Substitutions in a minibinder designed against a Pseudomonadota lysozyme

Lysozyme target: MQPTQAAIALVKASEGLHLTAYQDATGVYTIGFGHTDGVHPGMRIIEQQAEEFLAADLAMTGRAVSALVRVPLAQCQFDALTDFVFNLGQERLRKSTLLRLLNAGQLQAAAAQFKFWVLADGKPEPGLIKRRAAEAALFLVRPAGRTC

Starting binder: MNEAEKSFAYSVLDPQLMREDYREQYGDPEGSKAERRAALEEFYEKYKAIADAMEKAFGLADDPEFRRRKAEILRQLLELIEELAQ

The predicted pose of the binder on its target:
């Protein structure tokens, strides 16, 4: 399964676009929509390149989701989890109660776990709250009569 | 606030969901009384912080229904902590 435009939309709603490389708070060179691999000082890109980096990054992130989830996923669930892993990393999903409940087939209980992933430096962040809410909403979209 | 955001914010107010959340994150009832109390106190602080943040993020500080239900869910958690102190 591959990430769709729904996963791209979640990332773009929360991540800024940077066409010139900058260092984040930890000194990591970053460009585009949160892309870090191969980024050097002075690097410049255009928006099409940022989109290509994002698509490749989400494809890799989606493979991490597929490696961890042992139950069938609807496309919207996969896209929501792809944004979750893009933001928080696969190790956080691997260790999460969310993943354990999901792999036990408890979809509603798993969706309820998004609300616990809203802290930065031990404090709730409004941006993370909004991002988790959007992921949970996408995760809970019913496929009957609607496109995921 | 859209319906999905409202549902997300109100999920912290469901007593049954709250008890399931505790069990899934902290719950091994086989711990000592002191260990179970400490875990529930940690969950209380986390749960309160998240409920307060939901209130702020979605502009619910002036919503009397949200405030009432938040107070009730936190009261239920404190009651459970007190039961383990006895």
């Amino acid at each position: 399964m591959q990430p769709t435009q729904a996963a791209i939309a979640l990332v773009k709603a929360s991540e800024g676009l940077h066409l010139t490389a900058y260092q984040d708070a930890t000194g990591v060179y970053t460009i585009g929509f949160g892309h870090t691999d191969g980024v050097h000082p002075g690097m410049r890109i255009i928006e099409q390149q940022a989109e290509e980096f994002l698509a490749a990054d989400l494809a890799m992130t989606g493979r991490a989701v597929s490696a961890l989830v042992r139950v069938p996923l609807a496309q919207c669930q996969f896209d929501a989890l792809t944004d979750f892993v893009f933001n928080l990393g696969q190790e956080r999903l691997r260790k999460s109660t969310l993943l354990r409940l999901l792999n036990a087939g408890q979809l509603q209980a798993a969706a309820a776990q998004f609300k616990f992933w809203v802290l930065a430096d031990g404090k709730p962040e409004p941006g993370l709250i909004k991002r988790r809410a959007a992921e949970a909403a996408l995760f809970l979209v019913r496929p009957a009569g609607r496109t995921c | 606030m859209n319906e999905a955001e409202k549902s997300f914010a109100y999920s912290v107010l469901d007593p049954q969901l709250m008890r399931e959340d505790y069990r899934e994150q902290y719950g091994d009832p086989e711990g000592s009384k002191a260990e179970r109390r400490a875990a529930l106190e940690e969950f209380y602080e986390k749960y309160k912080a998240i409920a307060d943040a939901m209130e702020k993020a979605f502009g619910l500080a002036d919503d009397p229904e949200f405030r009432r239900r938040k107070a009730e869910i936190l009261r239920q958690l404190l009651e459970l902590i007190e039961e383990l102190a006895q």

All structures and changes in binding described here were computational predictions, and none was checked by experiment.

1. E24D outperformed the starting binder in silico and became the parent sequence. The shorter acid in binder helix 2 kept a backbone hydrogen bond to target R100 and contact with L101, but lost the salt bridge to R100. Elsewhere, binder Q25 gained a hydrogen bond to target Q113, and binder E5 lost its salt bridge to K130. A closer fit may have outweighed the lost charge pairs.

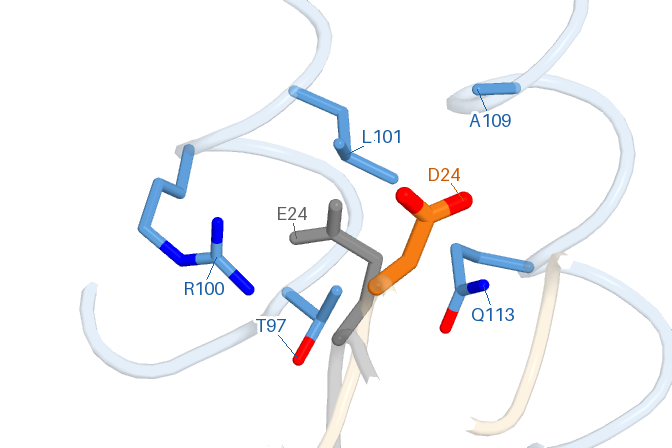
E24D near target R100 and L101, with the old side chain gray, the new one orange and target residues blue. Throughout, dashed lines are the polar contacts of just the one model drawn; the description keeps to bonds found in a majority of the models.

2. Y47Q scored far below the parent sequence and was discarded. The tyrosine in binder helix 3 had rested against target F116, which glutamine only grazed, and binder Q25 lost its hold on target T97 and Q113. A flexible amide was probably a poor replacement for a broad ring against phenylalanine.

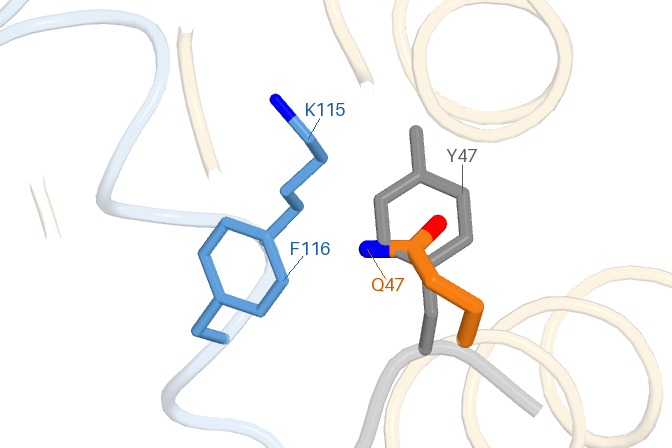
Y47Q beside target K115 and F116.

3. K46Y+A57F made predicted binding much weaker and was dropped. In helix 3, binder K46 had lain against target F116, and A57 against P126 and I129. The variant could not be placed reliably, so crowding by either new ring remained conjecture.

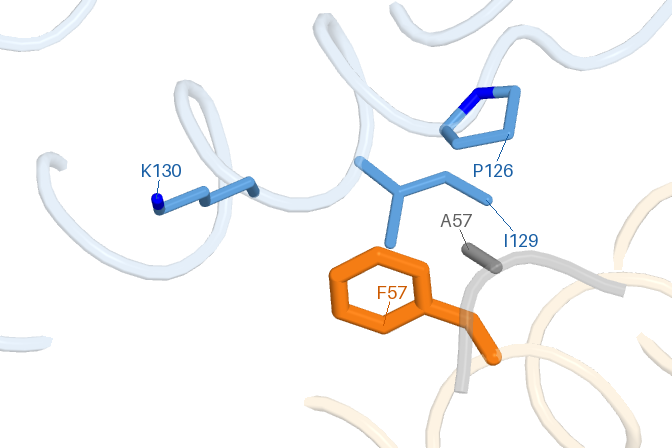
A57F beside target P126, I129 and K130.

4. D21Q+A57R underperformed by a wide margin in silico and was set aside. Binder D21, in helix 2, had formed a salt bridge with target K115 and touched F116. Neutralizing it, or bringing a long cation toward the nonpolar target P126 and I129, could have been costly, but no dependable binding arrangement emerged.

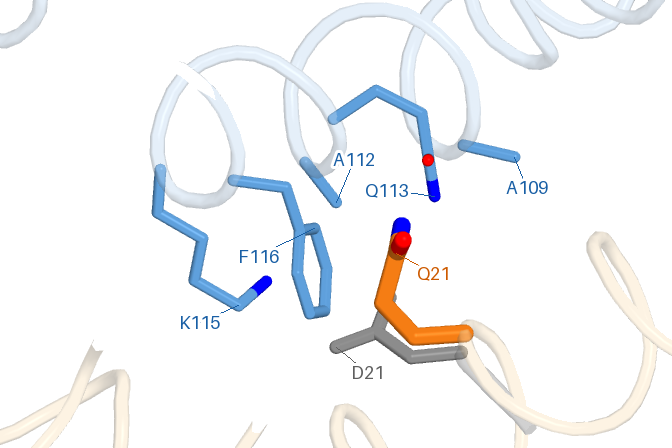
D21Q, overlaid on the earlier design's pose, near target Q113, K115 and F116.

5. A57P+F58Q was predicted to be strongly deleterious and was not kept. Binder F58 had covered target I129 and K130, next to A57. The variant's position was uncertain; proline may have distorted helix 3, and glutamine offered less nonpolar surface than phenylalanine.

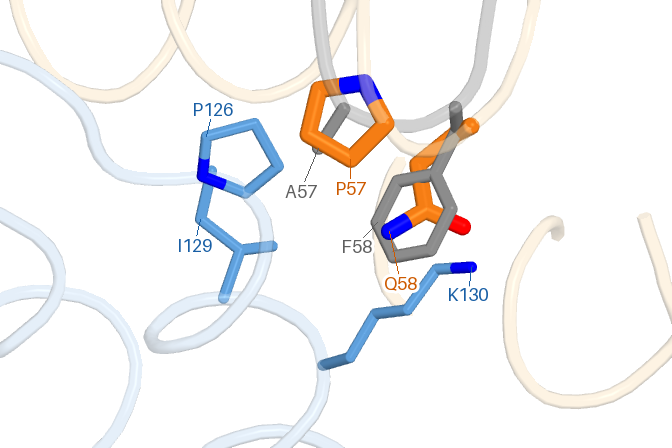
A57P+F58Q, overlaid on the earlier design's pose, near target P126, I129 and K130.

6. A57D scored below the parent sequence, which was retained. Aspartate still met target P126 but no longer reached I129, and binder V12 and I50 lost contact with target K115. A carboxylate is costly to strip of water, which likely made it a poor match for this nonpolar patch.

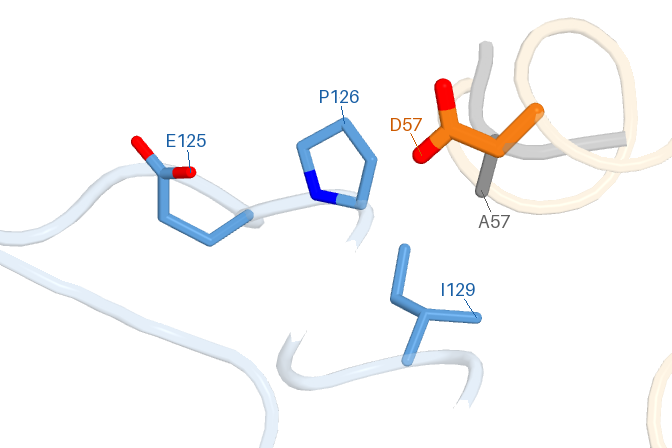
A57D beside target E125, P126 and I129.

7. With A4W+Q25V, predicted binding was far weaker, and neither substitution was kept. In binder helix 1, tryptophan reached target A137 and L140, where alanine had only brushed A137. Valine, however, gave up glutamine's contacts with target Q113 and F116 and scarcely met T97. Lost reach at position 25 was a plausible cause, though the tryptophan could also have contributed.

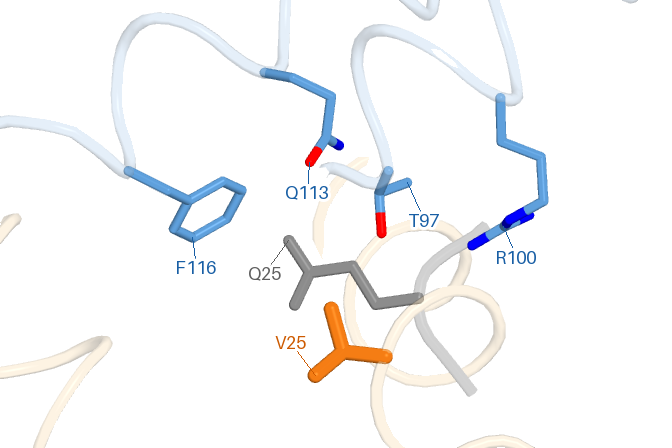
Q25V near target T97, Q113 and F116.

8. I50K+F58L fell far below the parent sequence in silico and was rejected. Binder I50, in helix 3, had nestled against target K115, F116 and V118. Lysine would bring like charges together there, while leucine would offer target I129 less surface than F58 had. Without a trustworthy model of the complex, neither explanation could be checked.

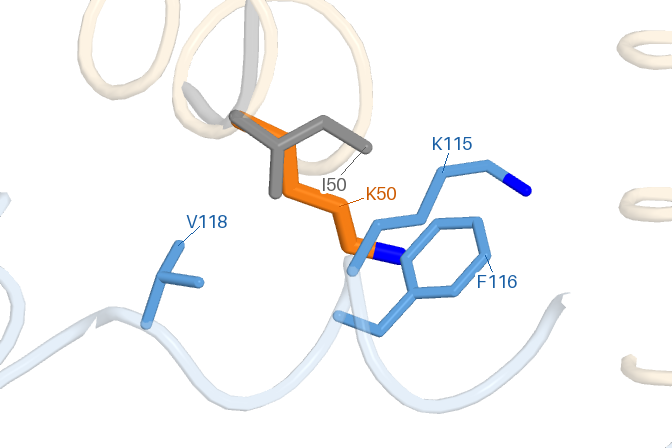
I50K, overlaid on the earlier design's pose, near target K115, F116 and V118.

9. F8L+M54A was predicted to be highly deleterious and went no further. Binder F8, in helix 1, had sat among target F114, K115, R132, A133 and A136, while M54, in helix 3, touched K115 and I129. Shrinking both may have left gaps, although the variant's placement was too uncertain to show them.

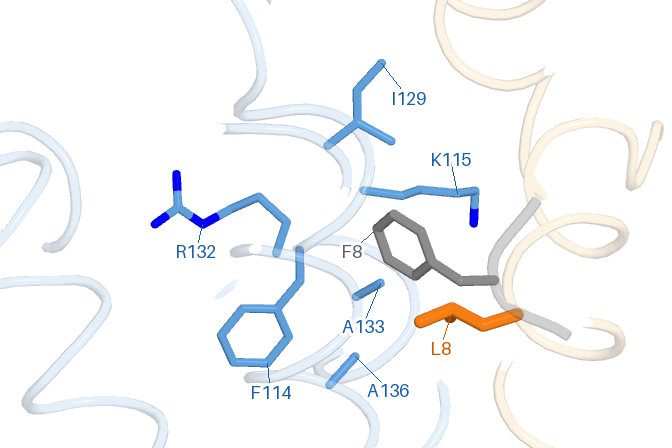
F8L among target F114, K115, R132, A133 and A136.

10. S11A+A57D greatly underperformed the parent sequence in silico, yielded no reliable complex and was discarded. Binder S11, in helix 1, had only skimmed target K115. Because A57D alone had cost less in round 6, S11A seemed to add to the damage, for reasons that slight contact did not explain.

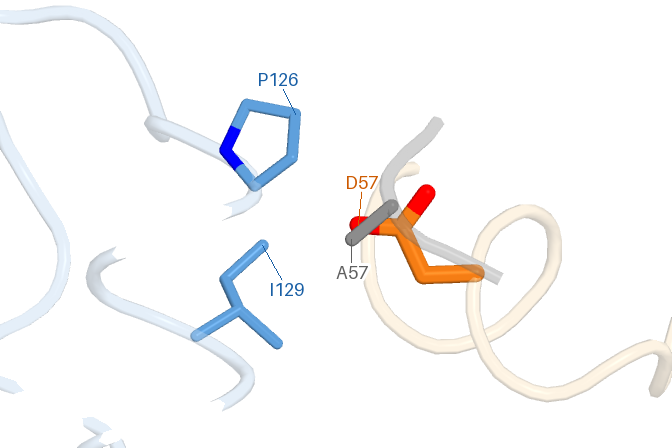
A57D beside target P126 and I129.

11. L17E was predicted to be neutral, so the parent sequence stood. Leucine, in binder helix 2, had made no consistent target contact in that design, whereas glutamate touched target A112 and formed a salt bridge with K115. The new charge pair may only have repaid the cost of displacing water.

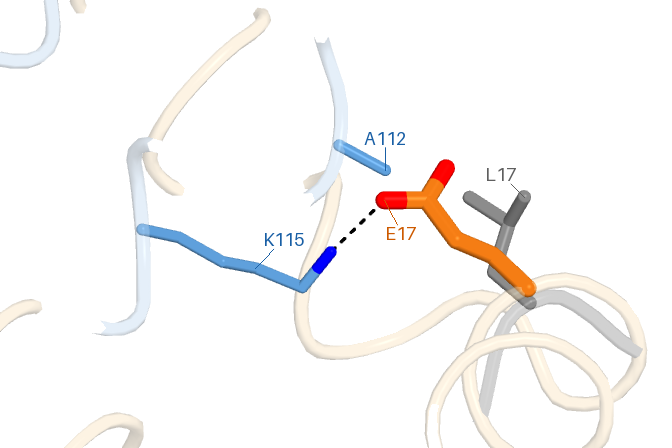
L17E beside target A112 and K115.

12. D24R weakened predicted binding and was not adopted. Arginine lost aspartate's backbone hydrogen bond to target R100 and made only glancing contact with T97, R100, L101, Q106 and A109. Its length, and its positive charge near R100, probably suited the site poorly.

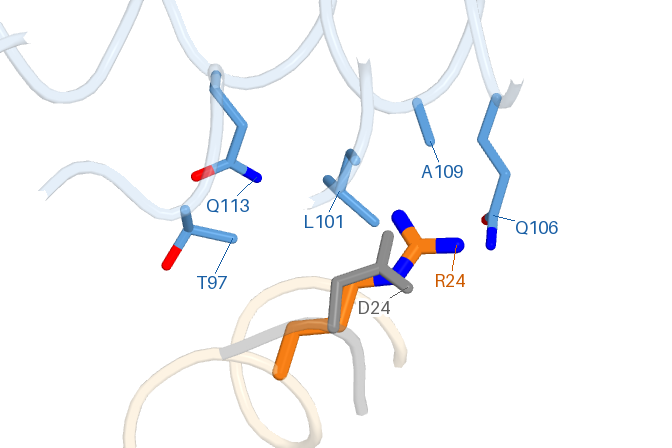
D24R near target T97, L101, Q106 and A109.

13. E20R+A57V scored above the parent sequence and replaced it. In binder helix 2, arginine formed a hydrogen bond with target Q106, where glutamate had lacked a lasting partner. Valine kept alanine's contacts with target P126 and I129 and added K130, consistent with room for a modestly larger nonpolar group. Some contacts with target K115 were lost, and the gain could not be assigned to either substitution alone.

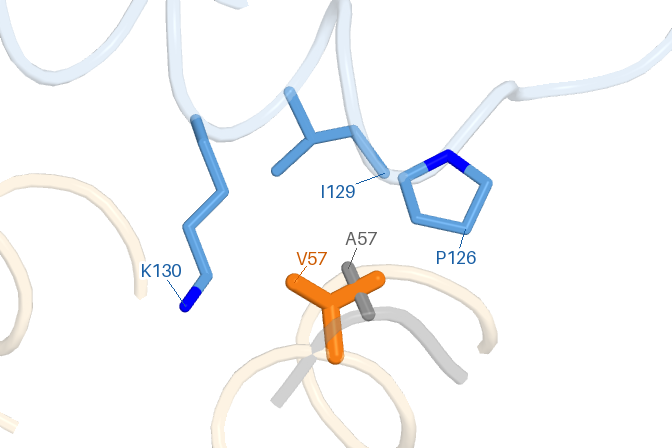
A57V beside target P126, I129 and K130.

14. V12M+Q25M strengthened predicted binding and was carried forward. Binder M12, in helix 1, touched target K115 as valine had. M25 lost glutamine's hydrogen bond to target Q113 but lay along T97, Q113 and F116. Elsewhere, binder M54 regained K115, while K46 left F116. Flexible nonpolar chains may have fitted these surfaces better, though their separate effects were unknown.

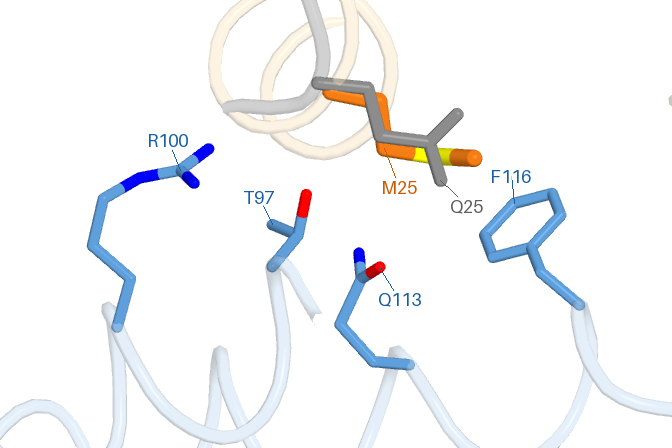
Q25M near target T97, Q113 and F116.

15. F8I+M25Y scored far below the new parent sequence and was dropped. Isoleucine touched target A133 and A137 but gave up the ring's contacts with F114, K115, R132 and A136. Tyrosine found no stable partner where methionine had spanned target T97, Q113 and F116. Either loss could have accounted for the decline.

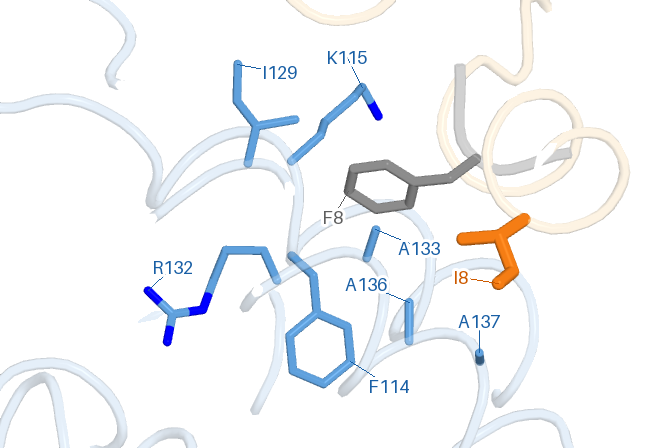
F8I near target F114, R132, A133 and A137.

16. For M12Y+D24V, predicted binding was much weaker, and the parent sequence was retained. Tyrosine kept contact with target K115 and added F116; valine preserved the interactions with target R100 and L101 and added T97. Binder L17 lost contact with target A112, but the contacts did not readily explain so large a drop.

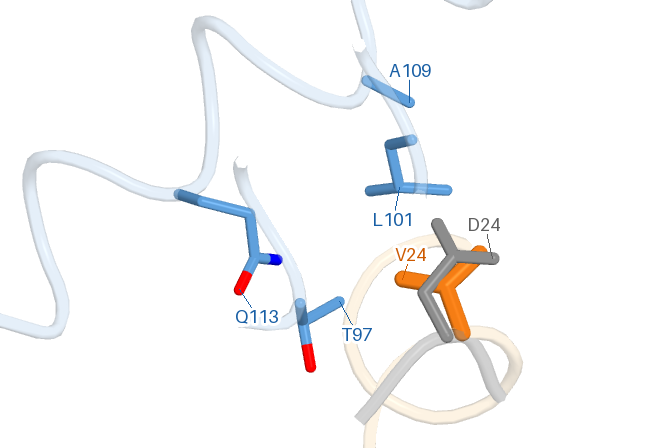
D24V near target T97, L101 and A109.

17. F8V+A49I underperformed heavily in silico and was rejected. Isoleucine, in binder helix 3, met target P124 just as alanine had. Valine at position 8 reached only target A133 and A137, echoing round 15. The recurring loss suggested that this site needed the ring, although F8 was never changed alone.

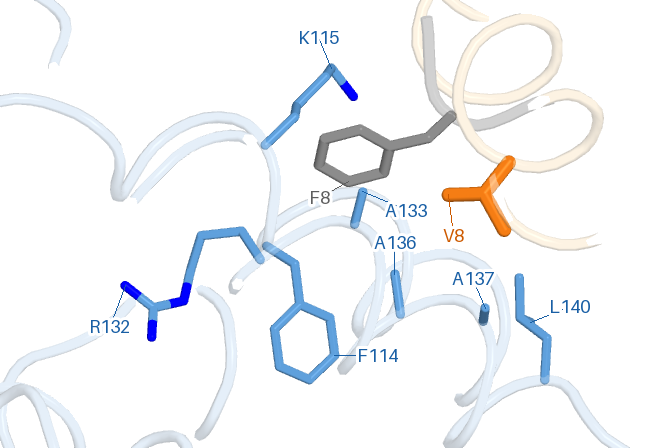
F8V near target F114, R132, A133 and A137.

The best design came from round 14 and carried V12M+E20R+E24D+Q25M+A57V. It scored far above the starting binder, and its interface was modelled with confidence.

Final binder: MNEAEKSFAYSMLDPQLMRRDYRDMYGDPEGSKAERRAALEEFYEKYKAIADAMEKVFGLADDPEFRRRKAEILRQLLELIEELAQ

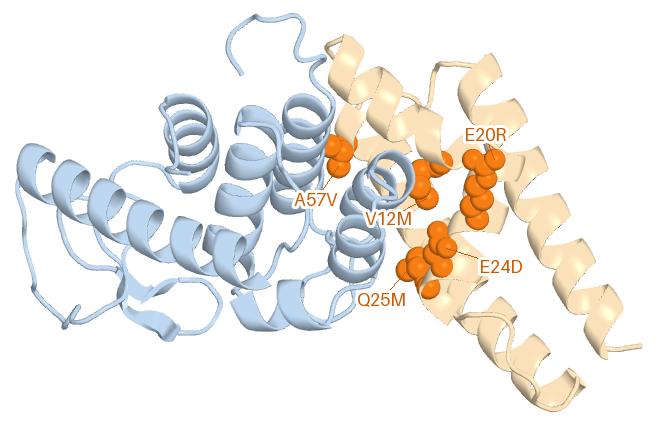
The final complex, with the target pale blue, the binder pale orange and side chains that differ from the start as orange spheres.

Overall, the predictions favored broad nonpolar coverage of this lysozyme. Binder F8 supplied an aromatic ring to the site lined by target F114, K115, R132, A133 and A136. Target F116 was surrounded by binder M25, F43, Y47 and I50, with the clearest evidence for keeping the ring at position 47. Target K115 paired with the acidic binder D21 and was flanked by M12 and M54. Near target R100 and L101, the short aspartate did best at binder position 24. The patch at target P126, I129 and K130 suited a compact nonpolar side chain at binder position 57, with F58 alongside.

The predictions disfavored glutamine at binder position 47, arginine at 24 and aspartate at 57, while an extra salt bridge to target K115 from position 17 brought no benefit. On the less certain evidence of paired substitutions, they also argued against shrinking F8, replacing D21, I50 or F58, placing valine or tyrosine at 25, and introducing a bulky residue or proline at 57.